# Shaping a minibinder to the edge of a cupin

A phenylalanine sits one residue from the end of the target chain, offering a broad aromatic surface between acidic neighbours. The target is a cupin from the PVC group of bacteria, and the sequence shown may be a single domain of it.

Target sequence: MSQTYSLIDDAHAQKERFDWGELHWYASGALSAASGLTVGRCILNAKSANPIHYHPNCEEVLHVLSGEIEHYIDGEGWFSMNAGDSITIPVNLKHGARNVGDGDAHLLIAFSSPERQTIGEFE

Starting minibinder, 69 residues: EINMKPGEFIQVGKFIYVYMEEKYEDGVKKYVFDVYEETDNGLAYSYTLKVKAEKIDDFFAELERKARR

The predicted pose of the binder on its target:
């Protein structure tokens, strides 16, 4: 079995578009680009938030590339994060992010599974 | 009580809500949907949604509202 690598630039990222922003995926099992990780970029539109959710099969690192956000952690509430800040979110912990700035926020997101599961709850 | 069988689905725009199962968590009955997005390359898993049984009618009403937009 030979070792291979995968090169995916943003133009070829798998993209999901929502009313609050976008997810761009660069590495995952579905992309045949990683066996242990999912890596992408979350783009939050100005004054928008992704829904509260959690990941039952992986932990997440969220790093602010640009913009100003507030991050929610269940049991802790909302707190500010600025460019250069990172948070590691354990498996099953409910969380979310909202953009409090006037422009797009760009967040690097990485998950410890090639098949990231995301669970939301309707409320 | 949900009026769907596992595997049945509701489509709202690009999103397809597939009913998967009912389950109990901490004594609360919930209905579980896997949500897919239609893409140029077919269906892609997006997320899973749990709906408390007491909220199921509200959930369907919300889906209906989204479908009219």
């Amino acid at each position: 079995m030979s070792q291979t690598y995968s090169l995916i630039d943003d133009a070829h990222a798998q993209k999901e578009r929502f009313d609050w922003g976008e997810l761009h995926w660069y590495a995952s099992g579905a992309l045949s680009a990683a066996s242990g990780l999912t890596v992408g970029r979350c783009i939050l539109n100005a004054k928008s938030a992704n829904p509260i959710h959690y990941h039952p099969n992986c932990e997440e690192v969220l790093h602010v590339l640009s913009g100003e956000i507030e991050h929610y952690i269940d049991g802790e509430g909302w707190f500010s994060m600025n460019a250069g800040d990172s948070i590691t979110i354990p498996v099953n912990l409910k969380h979310g992010a909202r953009n409090v700035g006037d422009g797009d926020a760009h967040l690097l997101i990485a998950f410890s599974s090639p098949e990231r599961q995301t669970i939301g709850e309707f409320e | 009580e949900i009026n769907m069988k596992p595997g049945e689905f509701i489509q709202v725009g690009k999103f397809i809500y597939v009913y998967m199962e009912e389950k109990y968590e901490d004594g609360v009955k919930k209905y579980v949907f896997d949500v897919y997005e239609e893409t140029d390359n077919g269906l892609a898993y997006s997320y899973t949604l749990k709906v408390k049984a007491e909220k199921i009618d509200d959930f369907f009403a919300e889906l209906e509202r989204k479908a009219r937009r």

All structures and binding outcomes here are computational estimates, and none has been measured.

In the starting model, binder strand 4 lies alongside the target's last strand. Binder Thr48 and Lys50 form backbone hydrogen bonds with target Thr118, Gly120 and Phe122, while side chains from strand 4 and the binder's helix gather around the Phe122 ring. Each mutant is made from the best design so far, called the template, and compared with it.

## E37K/K50R

When E37K/K50R is introduced, the predicted complex is about as tight as before. On binder strand 3, Lys37 removes a like-charge pairing with target Glu16, rests against that residue and hydrogen-bonds to the backbone of target Lys15. Arg50 reproduces lysine's contacts, including the hydrogen bond to target Tyr54 and packing on Ile119. The better charge match brings no evident net gain, so the template stays.

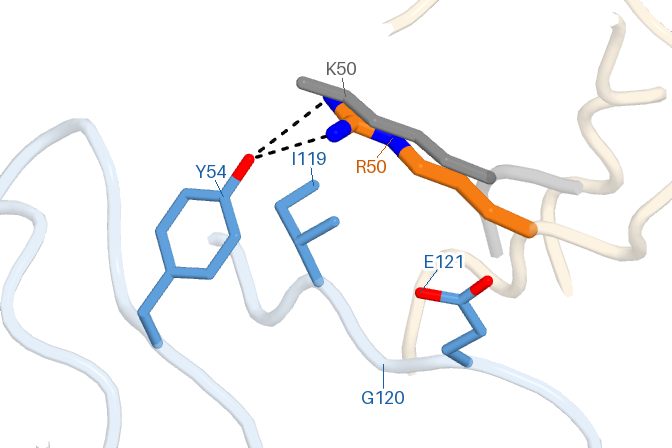
K50R beside target Tyr54, Ile119, Gly120 and Glu121, with the old side chain gray, the new one orange and target residues blue. The close-ups each come from a single predicted structure, whose polar contacts are dashed; the text counts only contacts that most of the models share.

## Y47L/T48R

It seems that Y47L/T48R, placed in the template, is unfavorable to predicted binding. On strand 4, Leu47 still touches target Thr118, and Arg48 keeps threonine's backbone pairing and its contact with target Ile119. The contacts do not explain the decline, though losing threonine's preference for strands may contribute. Neither substitution is kept.

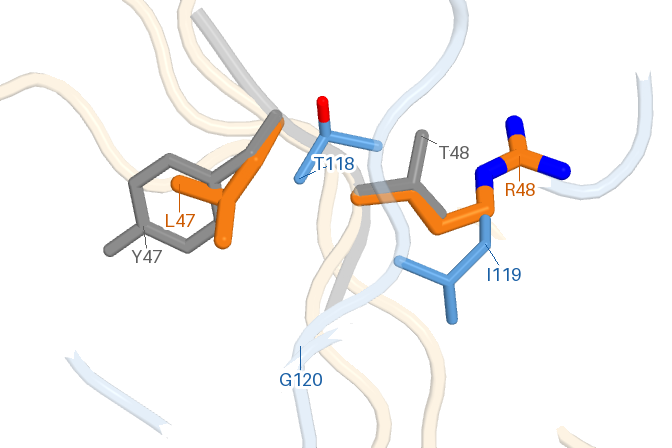
T48R and Y47L with target Thr118, Ile119 and Gly120.

## K30H/T48Y

Here's the takeaway for K30H/T48Y: predicted binding deteriorates sharply. The mutant cannot be placed reliably on the target, so its contacts are unknown. Histidine, usually neutral, is unlikely to replace the salt bridge from Lys30 on strand 3 to target Glu121, and tyrosine may crowd the paired strands. The template is unchanged.

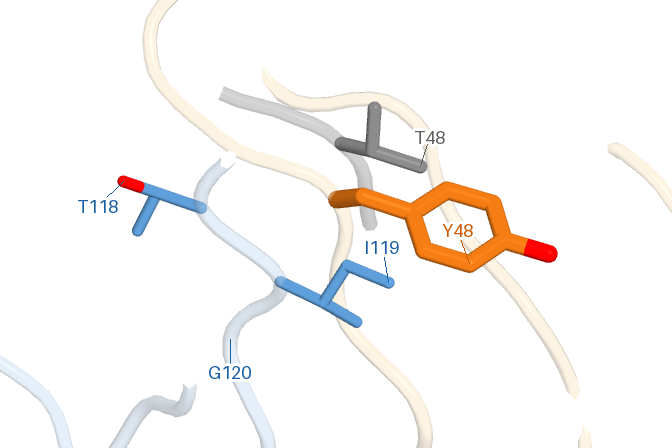
T48Y with target Thr118, Ile119 and Gly120.

## T48Y/D58L

It would seem that T48Y/D58L leaves computed affinity lower, and the pair is dropped. Tyr48 now accompanies the replacement of Asp58, a helix residue lying against target Phe122. Again no dependable binding arrangement emerges. Suspicion falls on the bulky tyrosine shared with the previous mutant, although it is not tested alone.

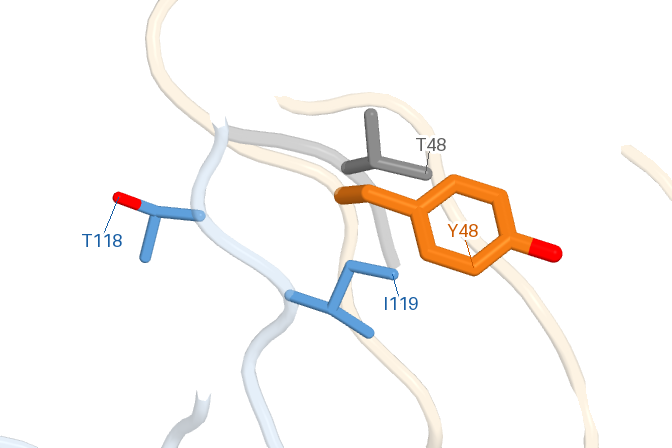
T48Y with target Thr118 and Ile119.

## Y45F/K50D

With Y45F/K50D, the modelled complex is weaker. Phe45 on strand 4 lacks the hydroxyl that bonds to the backbone of target Thr118. Asp50 preserves backbone pairing but loses target Tyr54 and Ile119. A short, acidic side chain plausibly suits neither the nonpolar Ile119 nor the nearby Glu121. The template stands.

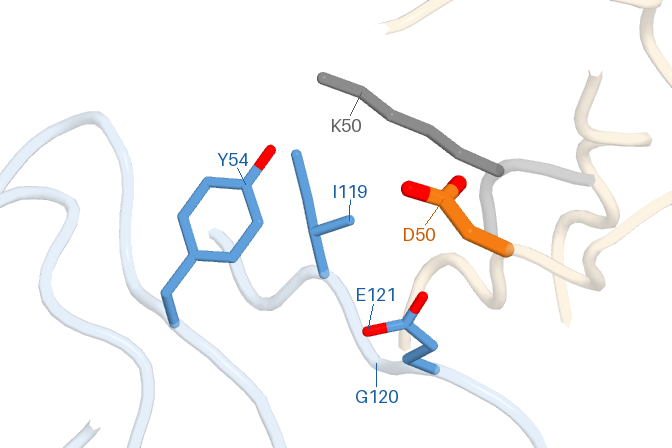
K50D with target Tyr54, Ile119, Gly120 and Glu121.

## E25K/L49M

E25K/L49M seems inconsequential for predicted binding. On strand 2, Lys25 ends a like-charge approach to target Glu121 without finding a stable partner. On strand 4, Met49 retains target Gly120 and Glu121 but gives up Phe122. Elsewhere, binder Lys30 and Lys55 reach target Glu123, and binder Lys52 pairs with the Phe122 backbone. Gains and losses may cancel, and the mutant is not adopted.

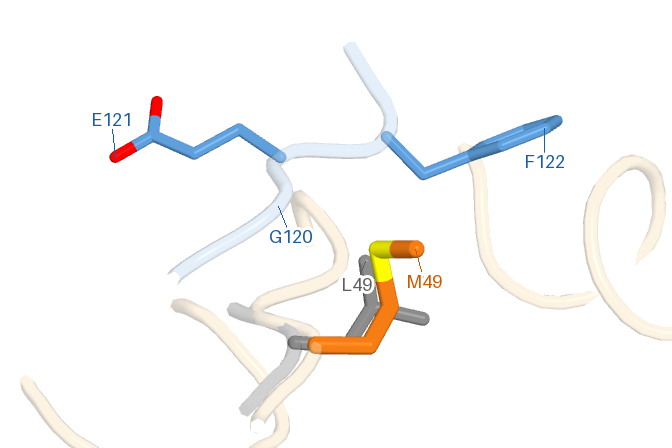
L49M with target Gly120, Glu121 and Phe122.

## S46K/T48S

The takeaway for S46K/T48S is that computed binding deteriorates. On strand 4, Lys46 exchanges serine's hydrogen bond to target Glu16 for a salt bridge and packing. Ser48 keeps the backbone bonds but, lacking threonine's methyl group, loses target Ile119. That small nonpolar contact may be worth more than an added charge pair. The template keeps Ser46 and Thr48.

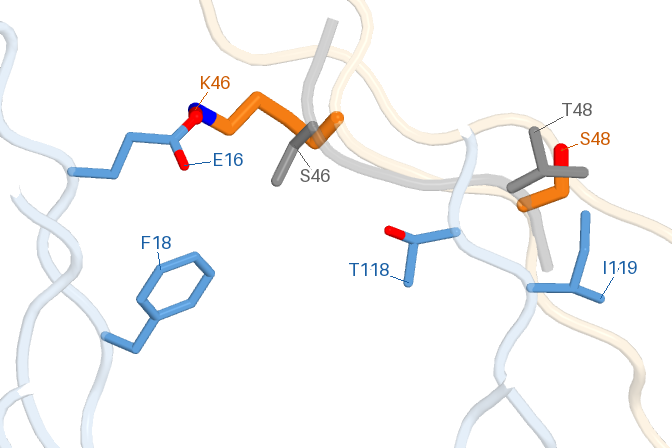
T48S and S46K with target Glu16, Phe18, Thr118 and Ile119.

## Y47L/K55F

Y47L/K55F would seem to leave predicted affinity where it was, and the template stays. Leu47 again holds target Thr118. In the helix, Phe55 keeps target Phe122 and adds Glu123, while binder Leu49 loses target Glu121. Since Y47L is tolerated here, T48R becomes the likelier cause of the decline in Y47L/T48R.

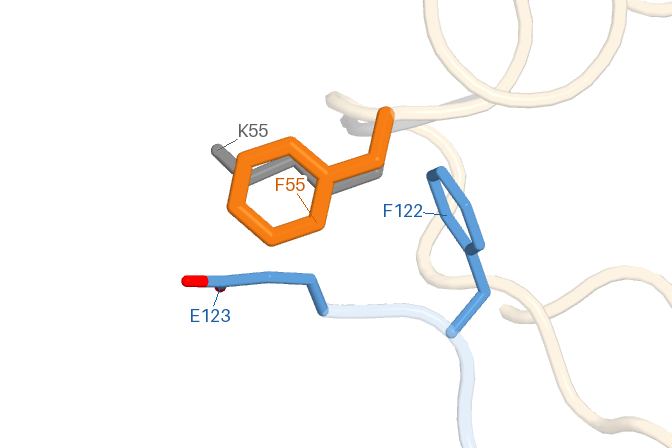
K55F with target Phe122 and Glu123.

## Y45I/F59L

When Y45I/F59L is introduced, the modelled complex is essentially no different in strength. Binder Ile45 loses tyrosine's hydrogen bond to target Thr118, suggesting that this bond is dispensable. In the helix, Leu59 takes over phenylalanine's packing against target Phe122, so an aliphatic side chain can apparently serve there. Neither is carried forward.

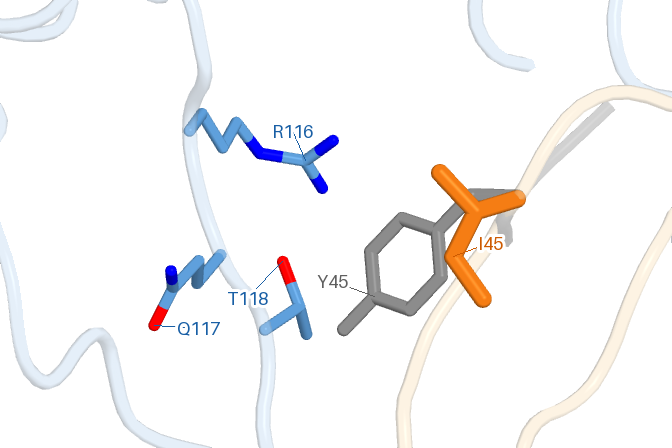
Y45I with target Arg116, Gln117 and Thr118.

## F15Y/F59E

It seems that F15Y/F59E is strongly unfavorable to predicted binding, and it is discarded. In the template, Phe15 on strand 2 meets target Phe18, and binder Phe59 meets target Phe122. The mutant has no trustworthy docked structure to inspect. Putting a carboxylate against an aromatic ring is a plausible cost, but the added hydroxyl at position 15 cannot be cleared.

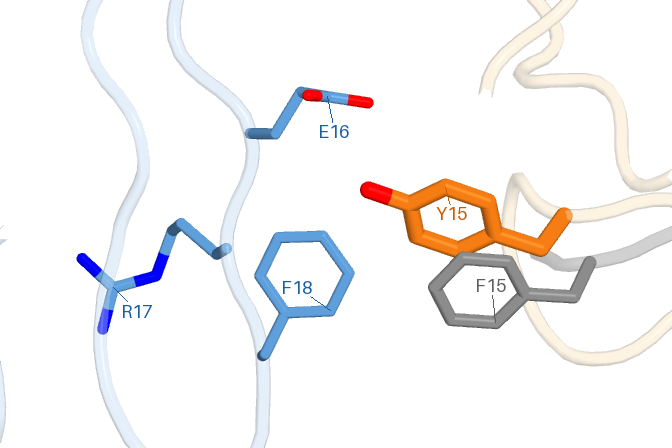
F15Y with target Glu16, Arg17 and Phe18.

## Y45T/K50V

Here's the takeaway for Y45T/K50V: binding is expected to deteriorate. Binder Thr45 trades the bond to target Thr118 for a hydrogen bond and packing with Glu16. Val50, like aspartate earlier, keeps only the backbone pairing and loses target Tyr54 and Ile119. Both side chains may simply be too short. The template is retained.

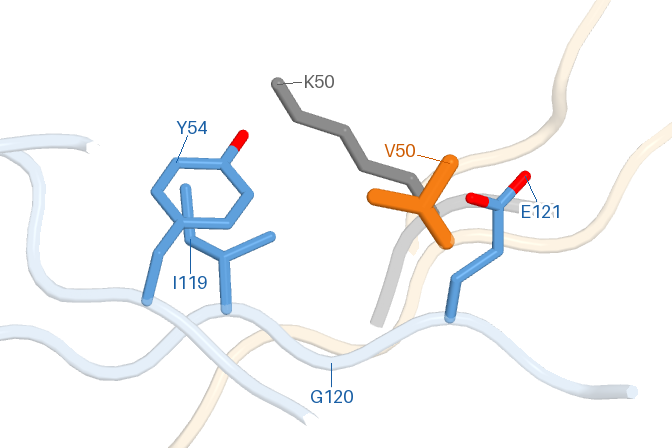
K50V with target Tyr54, Ile119, Gly120 and Glu121.

## F15W/K50L

It would seem that F15W/K50L leaves predicted affinity much higher, and this mutant becomes the template. Binder Trp15 presents a larger ring to target Phe18. Leu50 gives up the hydrogen bond to target Tyr54, retains backbone pairing and Ile119, and adds packing against Glu121. Binder Leu49 loses target Gly120. Leucine plausibly supplies the reach that valine lacks without the cost of partly burying a charge, but this mutant alone cannot divide the credit.

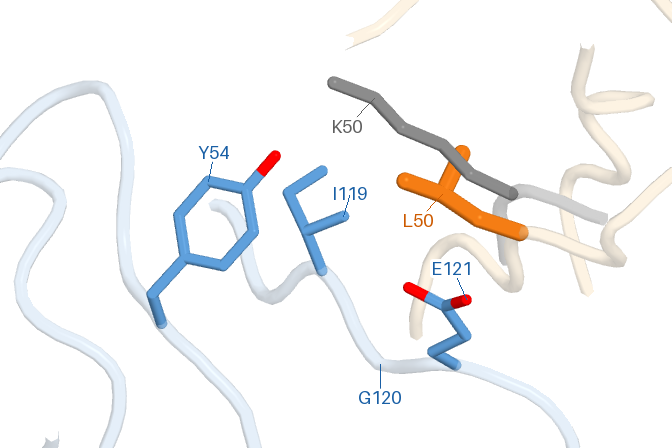
K50L with target Tyr54, Ile119, Gly120 and Glu121.

## E25T/T48S

When E25T/T48S enters the new template, the computed complex is weaker. Binder Glu25 in this template hydrogen-bonds to target Tyr54 and lies near Glu121, and Thr25 loses both the bond and the repulsion. Ser48 again loses target Ile119, although binder Leu49 regains Gly120. The repeated result supports a role for threonine's methyl group, and the pair is rejected.

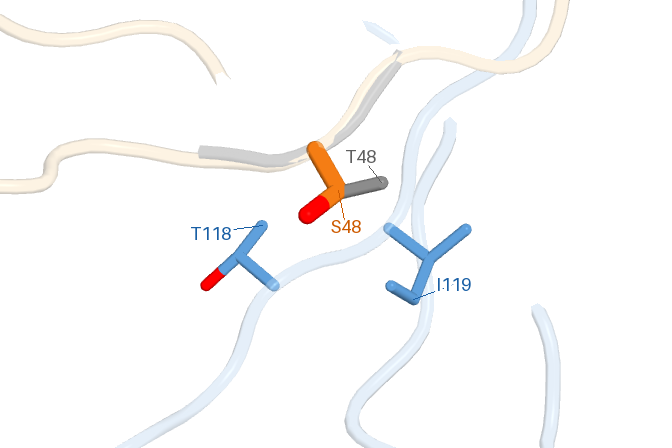
T48S with target Thr118 and Ile119.

## K52R/K55M

Placed in the template, K52R/K55M appears inconsequential for modelled binding. Lys52 on strand 4 only grazes target Glu121, whereas Arg52 forms salt bridges with Glu121 and Glu123. Met55 stays on target Phe122, but binder Asp58 loses that contact. Water may compete for these charges near the chain end, leaving little net benefit. The template does not change.

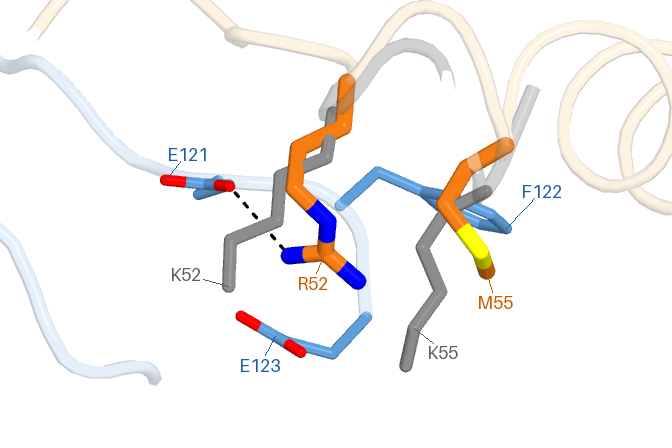
K52R and K55M with target Glu121, Phe122 and Glu123.

## S46G/L50K

For S46G/L50K, the takeaway is a steep fall in predicted binding. Binder Gly46 loses the hydrogen bond to target Glu16 and may loosen the strand. Restoring Lys50 recovers the bond to target Tyr54 but forfeits packing on Glu121, while binder Leu49 regains Gly120. Either substitution could be responsible, and neither is kept.

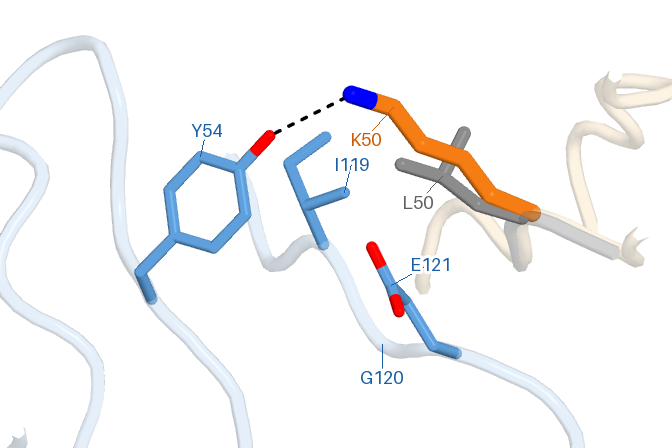
L50K with target Tyr54, Ile119, Gly120 and Glu121.

## L50K/R69Q

L50K/R69Q would seem to leave computed affinity far lower. Lys50 makes the same exchange of contacts as before, while the binder's last residue has no stable target contact as either arginine or glutamine. This comes close to isolating position 50: leucine appears much preferable to lysine, even with Trp15 present. The template keeps Leu50 and Arg69.

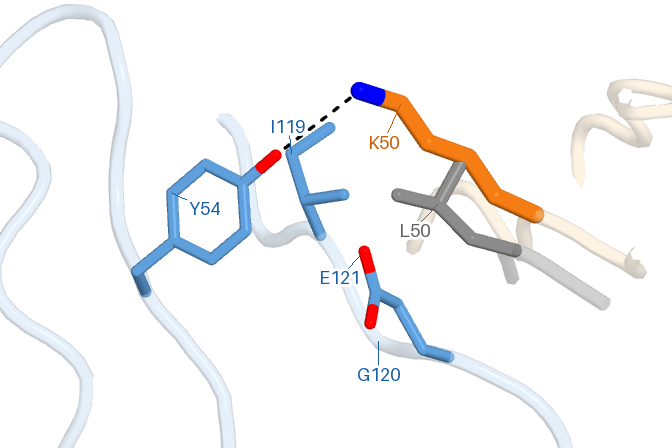
L50K with target Tyr54, Ile119, Gly120 and Glu121.

## W15M/F59G

When W15M/F59G is introduced, the predicted complex is weaker. Binder Met15 no longer holds target Phe18, and Gly59 scarcely reaches target Phe122. Glycine may also destabilize the helix. Both aromatic contacts suffer together, so their contributions cannot be separated. The template stays.

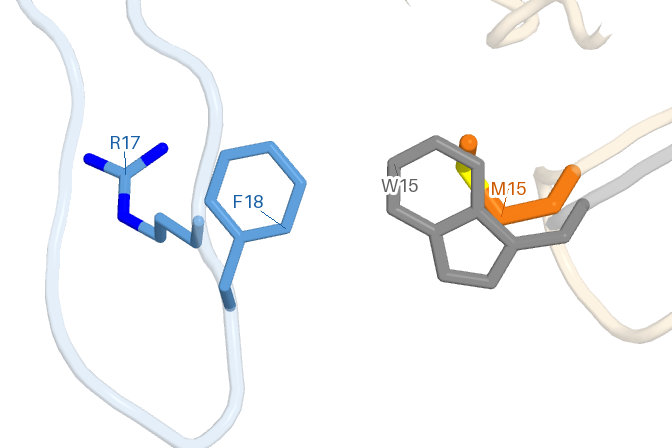
W15M with target Arg17 and Phe18.

## E37Y/N41Q

It seems that E37Y/N41Q is favorable to predicted binding, and both substitutions join the template. Tyr37 replaces the repulsion at target Glu16 with packing and hydrogen-bonds to the backbone of target Arg17. Binder loop residue 41 has no lasting target contact before or after, but nearby Thr39 now touches target Gln14. Tyrosine is the more direct explanation, though Gln41 could help by reshaping the loop. Since E37K/K50R brings no gain, removing the negative charge may not suffice.

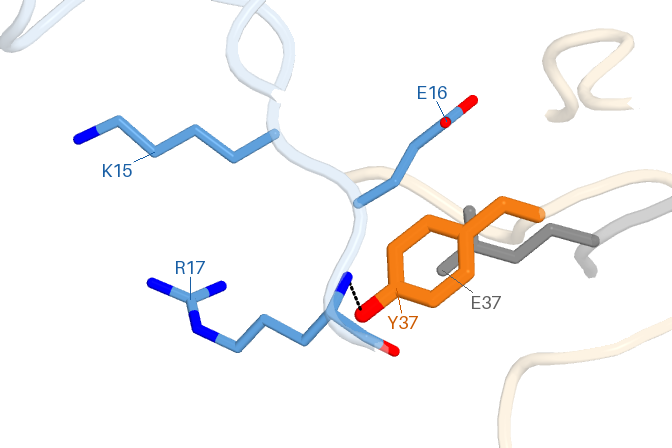
E37Y with target Lys15, Glu16 and Arg17.

## The design with F15W/E37Y/N41Q/K50L

The best design overall carries F15W/E37Y/N41Q/K50L. It is predicted to bind far better than the starting minibinder, with a confidently modelled interface in which binder Arg69 also forms a salt bridge with target Asp19.

Final sequence: EINMKPGEFIQVGKWIYVYMEEKYEDGVKKYVFDVYYETDQGLAYSYTLLVKAEKIDDFFAELERKARR

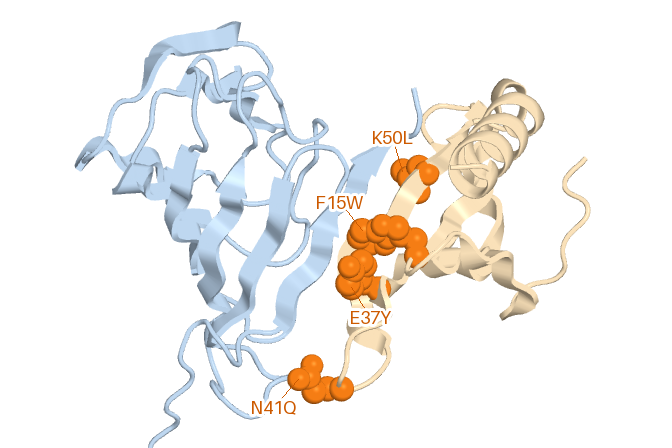
The whole final complex, with the target pale blue, the binder pale orange and the side chains of F15W/E37Y/N41Q/K50L as orange spheres.

## What this target wants from a binder

The predictions favor a binder strand that pairs with target Thr118, Gly120 and Phe122 while its side chains cover Ile119. Binder position 48 does best with compact, branched threonine, and position 50 with leucine, which is nonpolar and long enough to reach Ile119 and Glu121. Mutants with serine, arginine or tyrosine at 48, or aspartate or valine at 50, all fare worse, as do those returning to Lys50.

Around that strand, the models favor nonpolar cover for the target's phenylalanines: an aromatic residue such as tryptophan at binder position 15 for Phe18, and phenylalanine or leucine at 59 for Phe122. Glutamate and glycine at 59 are best avoided, though that evidence comes from paired substitutions. Near target Glu16, the preferred design uses binder Tyr37 for packing and Ser46 for a hydrogen bond, and it keeps binder Lys30 opposite target Glu121.

Binder positions 45, 47 and 55 appear more forgiving. Although the site is rich in glutamates, the mutants that add salt bridges to them show no predicted gain. The predictions instead favor well-fitted packing around an intact strand pairing.